# Tuning a minibinder against a glucose-subfamily PTS IIA component

The target was the PTS system, glucose subfamily, IIA component from Thermoanaerobacteraceae.

Target sequence: MFNIFKKKTDKLLIKAPVDGDVVEIVDVPDEVFAQKLIGDGVAVIPEADIFVSPVDGIVTAVFPTKHAIGIRTKEGIEVMIHVGIDTVKLNGEGFVTFVTEGDKVKVGDKLLKIERTLIKSKAKSLVSPIVVTNMDRIKEFKKMTGKATAGQTVVIEAVI

Starting minibinder: SKIEELVKEVIEVMKELKEKGKIKAIEIKWLYETIKARQLSGKYPPITEEELVEIIKKLKKKL

Co-folded model of the target and the binder:
Amino acid sequence: MFNIFKKKTDKLLIKAPVDGDVVEIVDVPDEVFAQKLIGDGVAVIPEADIFVSPVDGIVTAVFPTKHAIGIRTKEGIEVMIHVGIDTVKLNGEGFVTFVTEGDKVKVGDKLLKIERTLIKSKAKSLVSPIVVTNMDRIKEFKKMTGKATAGQTVVIEAVI
Amino acid sequence: SKIEELVKEVIEVMKELKEKGKIKAIEIKWLYETIKARQLSGKYPPITEEELVEIIKKLKKKL
């Protein structure tokens, strides 16, 4: 009985979207993320300017200010990548997107390029959350911190 | 501050709406960031207590 449902709901591996240092979501200086209001996950302090897709899926949202992207996997899991904190106020300055809503993406495909120096000078933080926004679909959720390489390092392991 | 208290109430009402399936996570983050942009940008007047009260009333009507 136990194993038949687990086999049917295989693990989703969420990769780091950018080279950097993965930290706990509760340490992010934004109360909506830190209180897990919109979901659970980790954050990355970026050490590079290119963000890539952490999952295979379809882009479901690109925020008008270009600092956040939503992707839905084939399993129906919704992942949000949010660059920095209070970065909405830059109104797209320092962000170049490579995708639009409806695009199919694979792990490692480029999503956006950022100007870290500009963002760091104007935003509250470069710390960039990666969260699953529909946690009701998740049965087990493991988070990994530490150094990460974009599109390679597993940062979240979710059993669906 | 009173503004901070009202923002926390906006968050709590949105949390309740999310639990009831009446608002999506992306909408929550967008509304919250819109409020923060008013406070942070310097280009627009800061959000007022009255505006936050009206936002709370509108959100509560969805419950």

Every structure and binding outcome here is a prediction drawn from a modeled interface, not a measurement.

## The first helix and its surroundings

Step 1 made K15R in the binder's first helix, and the variant was predicted to bind more tightly. The starting design could not be placed reliably on the target, whereas this one settled with R15 hydrogen-bonded to target Q35. Arginine keeps lysine's charge but reaches farther and offers more hydrogen-bond donors, which may have helped. This design became the template, the best so far and the base for further mutations.

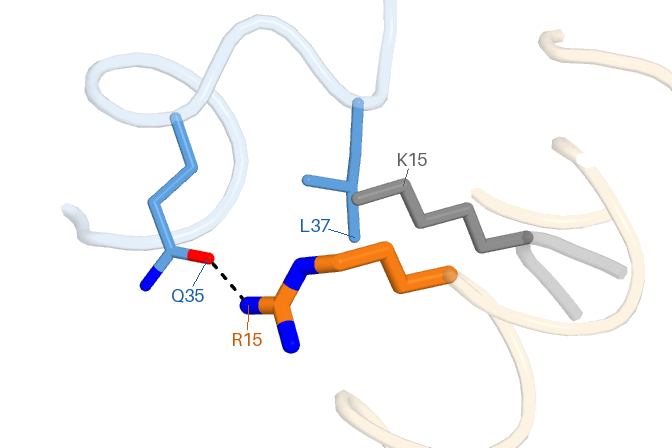
K15R near target Q35 and L37, with the old side chain in gray, the new one in orange and target residues in blue. In every panel, a dashed line is a polar contact in that particular model; some don't hold up in repeat predictions, and the text doesn't count them.

Step 2, L40F in the loop after the binder's second helix, was disfavored by the calculation. L40 had rested against target D86 and K89. With phenylalanine the binding position became uncertain, so the contacts could not show why the ring did poorly in this background.

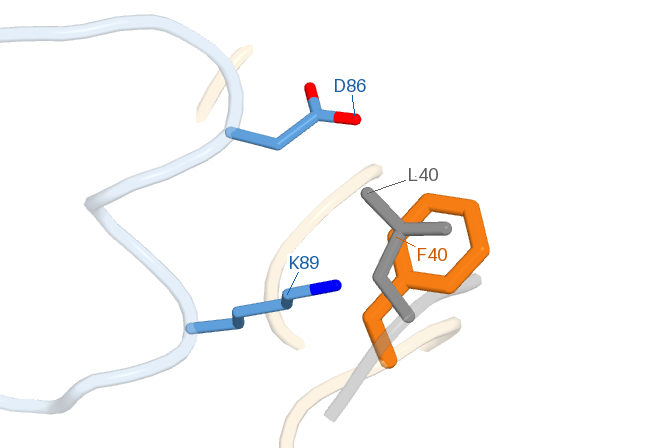
L40F beside target D86 and K89.

With I28W in step 3, the binder was predicted to bind much more weakly. I28, on the second helix, had nestled against target L37 and I38, and the variant had no dependable placement. Tryptophan is also hydrophobic, but its broad, rigid rings were probably too large for the space.

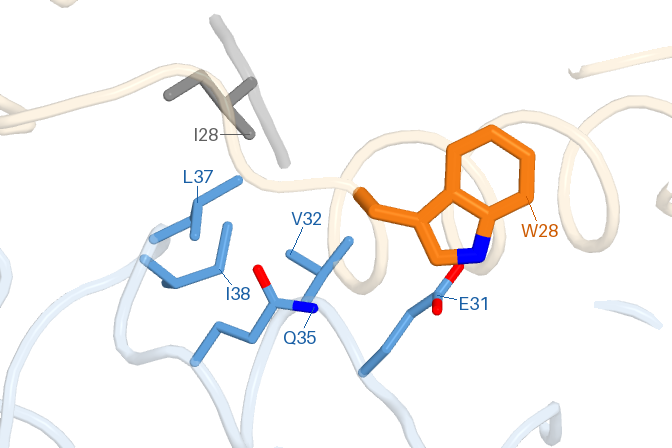
I28W laid onto the template's pose, near target V32, L37 and I38.

Step 4 combined R15Y, K18N and I26W, a set the calculation strongly disfavored. In the template, binder R15 had bonded to target Q35 and binder K18 had lain against target L37, while I26 had no steady partner. The model no longer settled on an arrangement. Giving up two long, positive side chains on the first helix may have mattered, but no single mutation could be blamed.

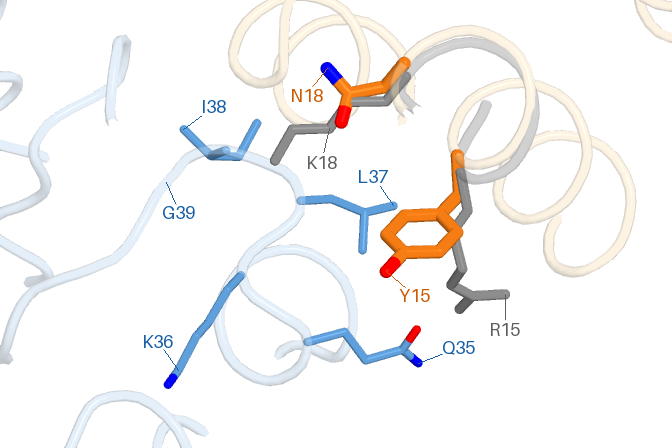
R15Y and K18N laid onto the template's pose, near target Q35, L37 and I38.

## The second helix and the loop beyond it

Step 5 tried Y44Q in the binder's loop, and predicted binding was essentially unchanged. Y44 had only grazed target N91, and glutamine found no lasting partner. Contacts were reshuffled elsewhere: binder K29, for example, gained a salt bridge to target D30 and left target F63, while binder Y32 lost its hydrogen bond to that same aspartate. Position 44 seemed to contribute little, and the template kept its tyrosine.

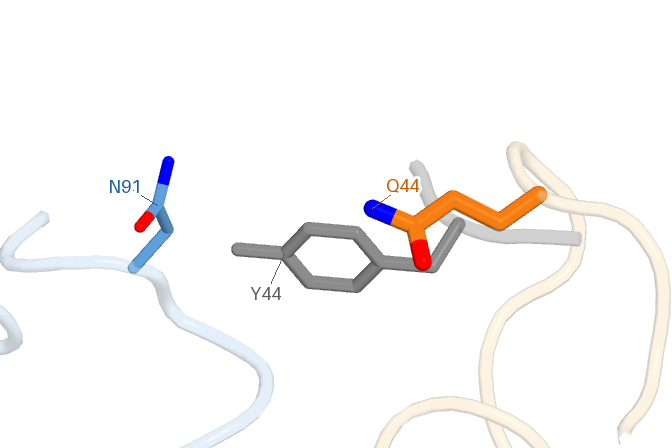
Y44Q next to target N91.

A25G, E33R and Y44D came together in step 6 and were heavily disfavored by the calculation. Binder A25 had fitted against target I38 and T133, binder E33 had hydrogen-bonded to target H67 and H82, and Y44 had been peripheral. The variant's placement was unreliable. Glycine removes a methyl group and loosens a helix, and arginine reverses the charge facing the histidines, so either could have contributed.

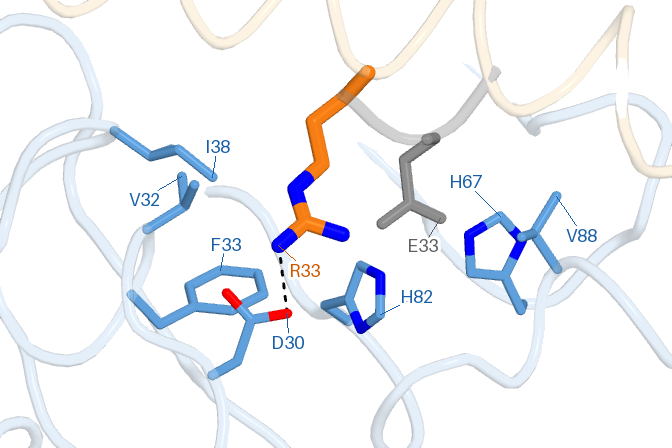
E33R near target H67, H82 and V88.

In step 7, Y32W on the second helix left the binding prediction about where it was. Like tyrosine, tryptophan hydrogen-bonded to target D30 and lay against target D30 and V32, although binder I11 lost touch with that valine. Both residues pair an aromatic face with a hydrogen-bond donor, which probably let one stand in for the other. The template stayed as it was.

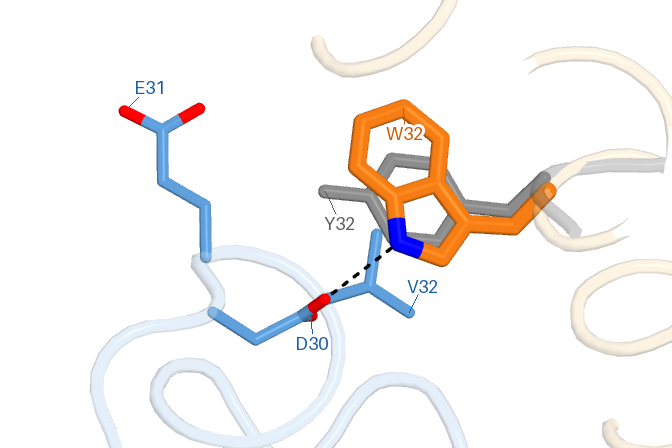
Y32W beside target D30, E31 and V32.

Step 8 introduced A25K, and the variant was predicted to bind far more weakly. Alanine's methyl group had been tucked against target I38 and T133, and with lysine the model could not position the binder with confidence. A long, charged side chain likely had no room where the helix came so close to the target.

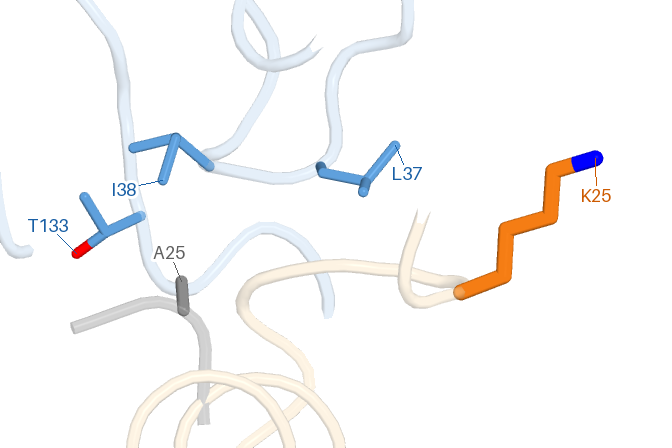
A25K laid onto the template's pose, near target L37, I38 and T133.

The calculation also strongly disfavored step 9, which made R15E, I28N and K43H. These replaced the arginine bonded to target Q35, the isoleucine against target L37 and I38, and a loop lysine that merely brushed target N91. No trustworthy complex emerged. A charge reversal at 15 and a polar group at the hydrophobic position 28 were both plausible causes, but they were not tested separately.

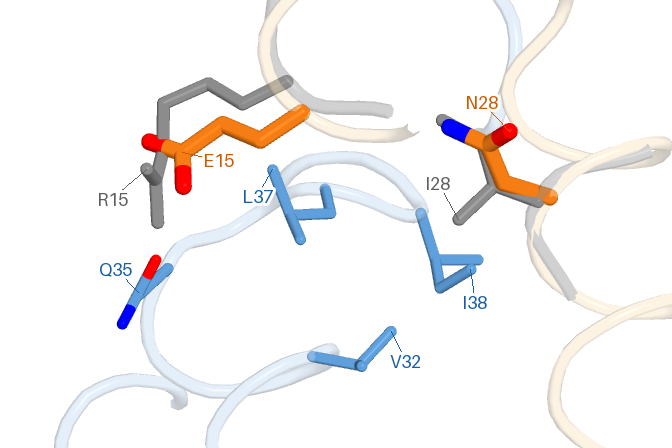
R15E and I28N near target Q35, L37 and I38.

## The contacts around target D30 and D86

Step 10 brought in K18R, Y32P and K36R, and the binder was predicted to bind much more weakly. Binder K18 had touched target L37, binder Y32 had engaged target D30 and V32, and binder K36 had formed a salt bridge with target D86. The variant's position was left unresolved. Both arginines preserved charge, so the proline, which disrupts helices and cannot donate a hydrogen bond, was the likeliest suspect, though an unconfirmed one.

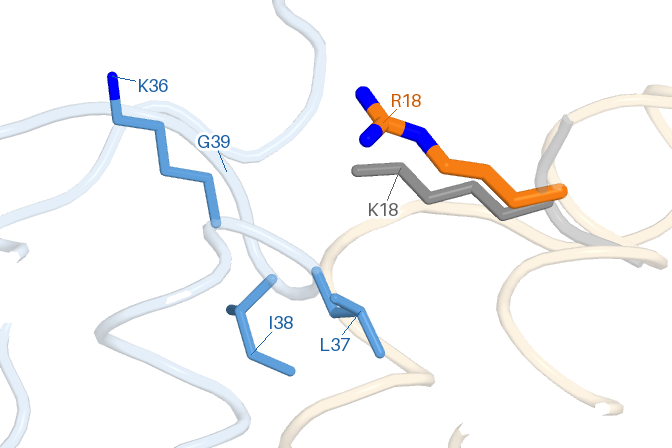
K18R laid onto the template's pose, near target K36, L37 and I38.

K36D, in step 11, was disfavored by the calculation. The binder's lysine had paired with target D86, and the aspartate variant could not be placed reliably. Losing the salt bridge probably accounted for this, perhaps together with repulsion between the two acids.

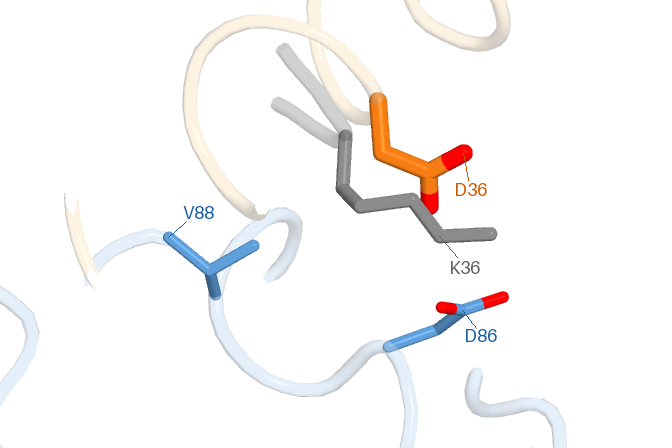
K36D near target D86 and V88.

Step 12 grouped Y32F, E33S and L40F, giving a design predicted to bind more weakly. Y32F removed the hydroxyl that could bond to target D30, E33S shortened the side chain that had reached target H67 and H82, and L40F again altered the contact with target D86 and K89. The resulting pose was uncertain. Since L40F had been disfavored alone, the cost of the other two mutations could not be read from this step.

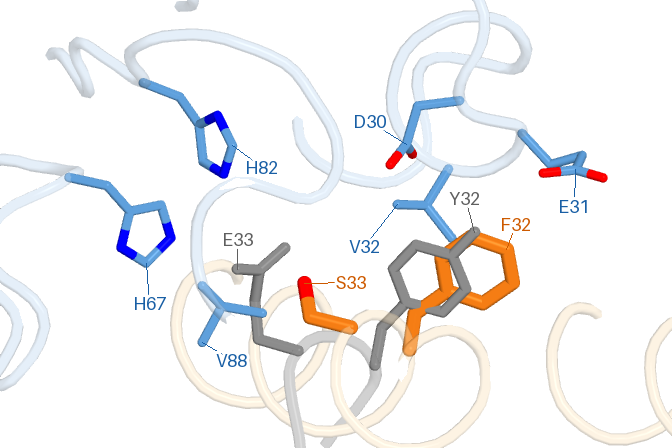
Y32F and E33S near target D30, V32, H67 and H82.

Step 13 tested K36L, which was likewise predicted to bind more weakly. Leucine could not replace the salt bridge to target D86, and the binder again lacked a well-defined position. Because a neutral residue fell short as well as an acidic one, the missing positive charge looked like the common cause.

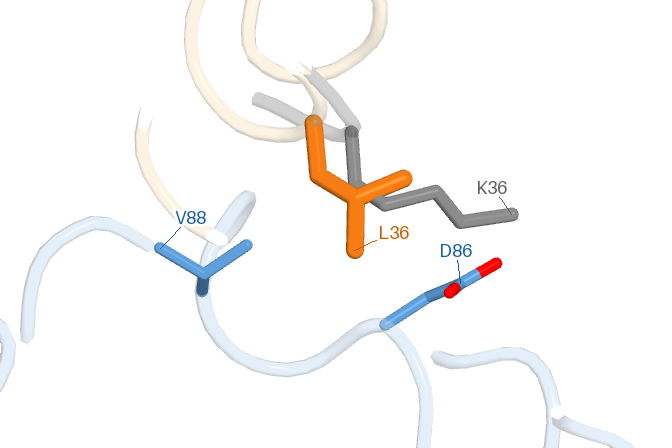
K36L near target D86 and V88.

In step 14, Y32W, L40F and S41P were made together, and the calculation favored them. Binder W32 kept tyrosine's hydrogen bond to target D30 and its contact with target D30 and V32, while binder F40 lay against target D86 and K89 as leucine had. In the loop, S41 had skimmed target K89 and P41 had no steady partner. Binder A25 also lost contact with target T133.

These contacts did not explain the gain. On its own, Y32W had been neutral and L40F disfavored, so either the proline helped or the mutations depended on one another. All three went into the new template.

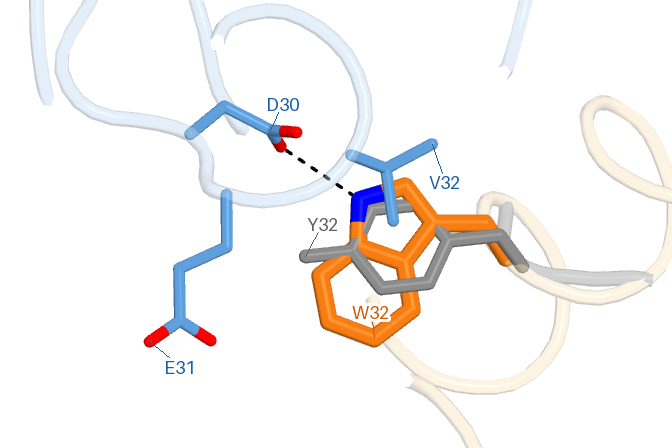
Y32W, in the three-mutation variant, beside target D30, E31 and V32.

## The surface around target F63 and H82

Step 15 applied R15L, I26Y and F40H, and the result was predicted to bind more weakly. Binder L15 still touched target L37 but could not hydrogen-bond to target Q35. Binder Y26 lay against target A61 and F63, where isoleucine had made only a glancing contact with the phenylalanine. Binder H40 gave up target D86 and only brushed target K89.

The whole binder shifted as well. It gained a salt bridge from its K24 to target E78 and a hydrogen bond from its K18 to the backbone of target T133, and its A25 returned to that threonine. Meanwhile binder I11, I28 and K29 lost their contacts with target E31, L37 and F63, respectively. The new interactions apparently did not make up for the old ones.

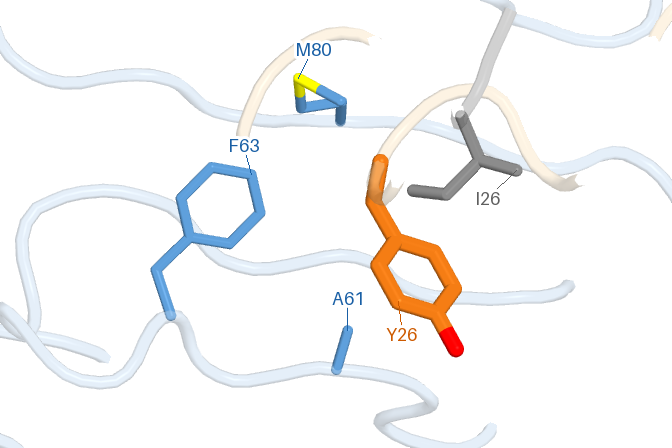
I26Y near target A61, F63 and M80.

K36M, in step 16, was strongly disfavored by the calculation. In the current template, binder K36 both leaned on target D86 and formed a salt bridge with it, and the methionine variant had no reliable placement. Methionine is nearly as long and flexible as lysine, which again suggested that a chain without the charge was not enough.

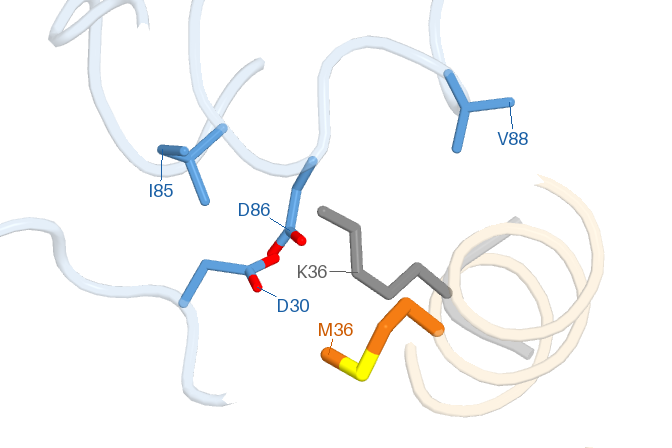
K36M near target D30, D86 and V88.

Step 17 made E33K, and this variant too was predicted to bind far more weakly. Binder E33 had hydrogen-bonded to target H67 and H82 while resting against target V88. With lysine, the model found no convincing arrangement. A carboxylate can accept hydrogen bonds from histidines and a charged lysine cannot, a likely explanation that also fitted the earlier combinations containing E33R and E33S.

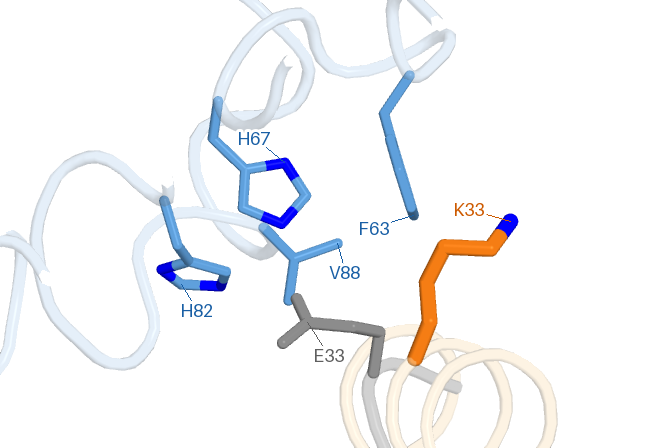
E33K near target H67, H82 and V88.

Step 18 introduced K29F on the second helix, and the binder was predicted to bind much more tightly. K29 had stretched across target I38, F63 and M80 and hydrogen-bonded to target H82. Phenylalanine gave up that bond but sat against all of these residues, and binder A25 regained its contact with target T133. The patch is largely hydrophobic, so a ring probably filled it better while avoiding the cost of partly burying a charge. K29F joined the template.

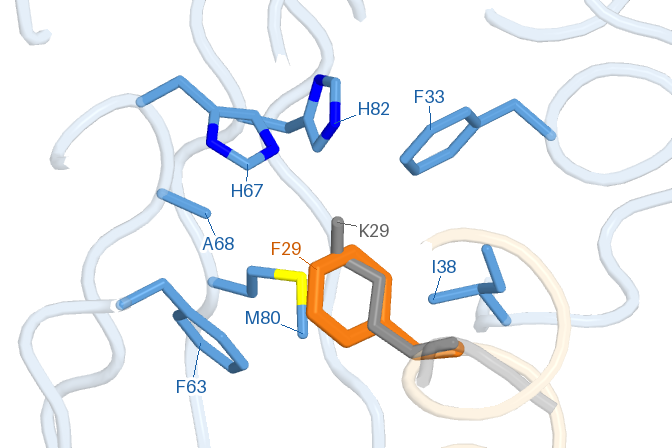
K29F among target I38, F63, M80 and H82.

## The loop at binder position 41

Step 19, P41S, restored the starting residue and made no appreciable difference to predicted binding. Neither proline nor serine held a steady contact with the target. The proline therefore seemed dispensable once F29 was present, though this did not settle its role in step 14. The template kept P41.

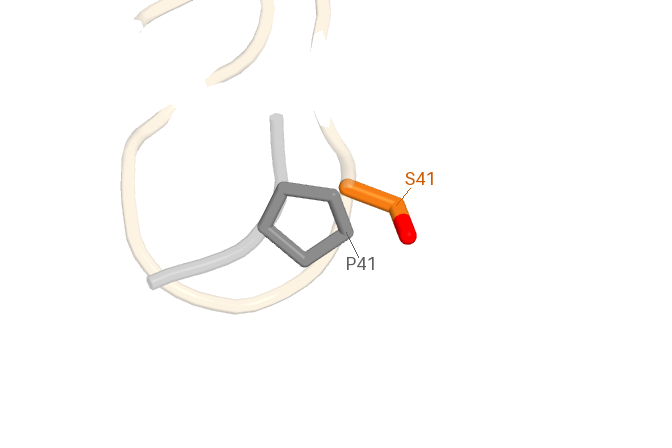
P41S, with no target residue close enough to be drawn.

## The whole interface

The best design overall came from step 18 and carried K15R, K29F, Y32W, L40F and S41P. It was predicted to bind much more tightly than the starting design, with a confidently modeled interface.

Final minibinder: SKIEELVKEVIEVMRELKEKGKIKAIEIFWLWETIKARQFPGKYPPITEEELVEIIKKLKKKL

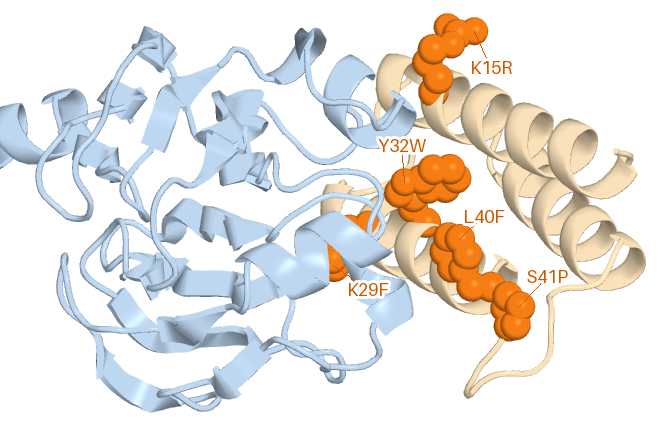
The final complex, with the target in pale blue, the binder in pale orange and side chains that differ from the start as orange spheres.

The predictions favored a binder whose second helix combined hydrophobic fit with matched polar groups. They preferred phenylalanine to lysine at binder position 29, against target I38, F63, M80 and H82. They also favored keeping glutamate at 33 for target H67 and H82, and lysine at 36 for target D86. At 32, tyrosine and tryptophan both supplied a ring and a hydrogen-bond donor for the surface around target D30 and V32.

Around these, the calculation favored a small alanine at binder position 25, against target I38 and T133, and isoleucine over tryptophan at 28, beside target L37. Arginine was preferred to lysine at 15, although in the final model it lay against target L37 without its earlier bond to target Q35. Binder I11, K18, W30 and A37 added contacts with target V32, L37, F63 and V88, respectively, but were never varied alone. Phenylalanine at 40, against target D86 and K89, was favored only in combination, and loop positions 41 and 44 appeared tolerant.

The predictions argued against bulky side chains at binder positions 25 and 28, a positive charge at 33, and any loss of the positive charge at 36.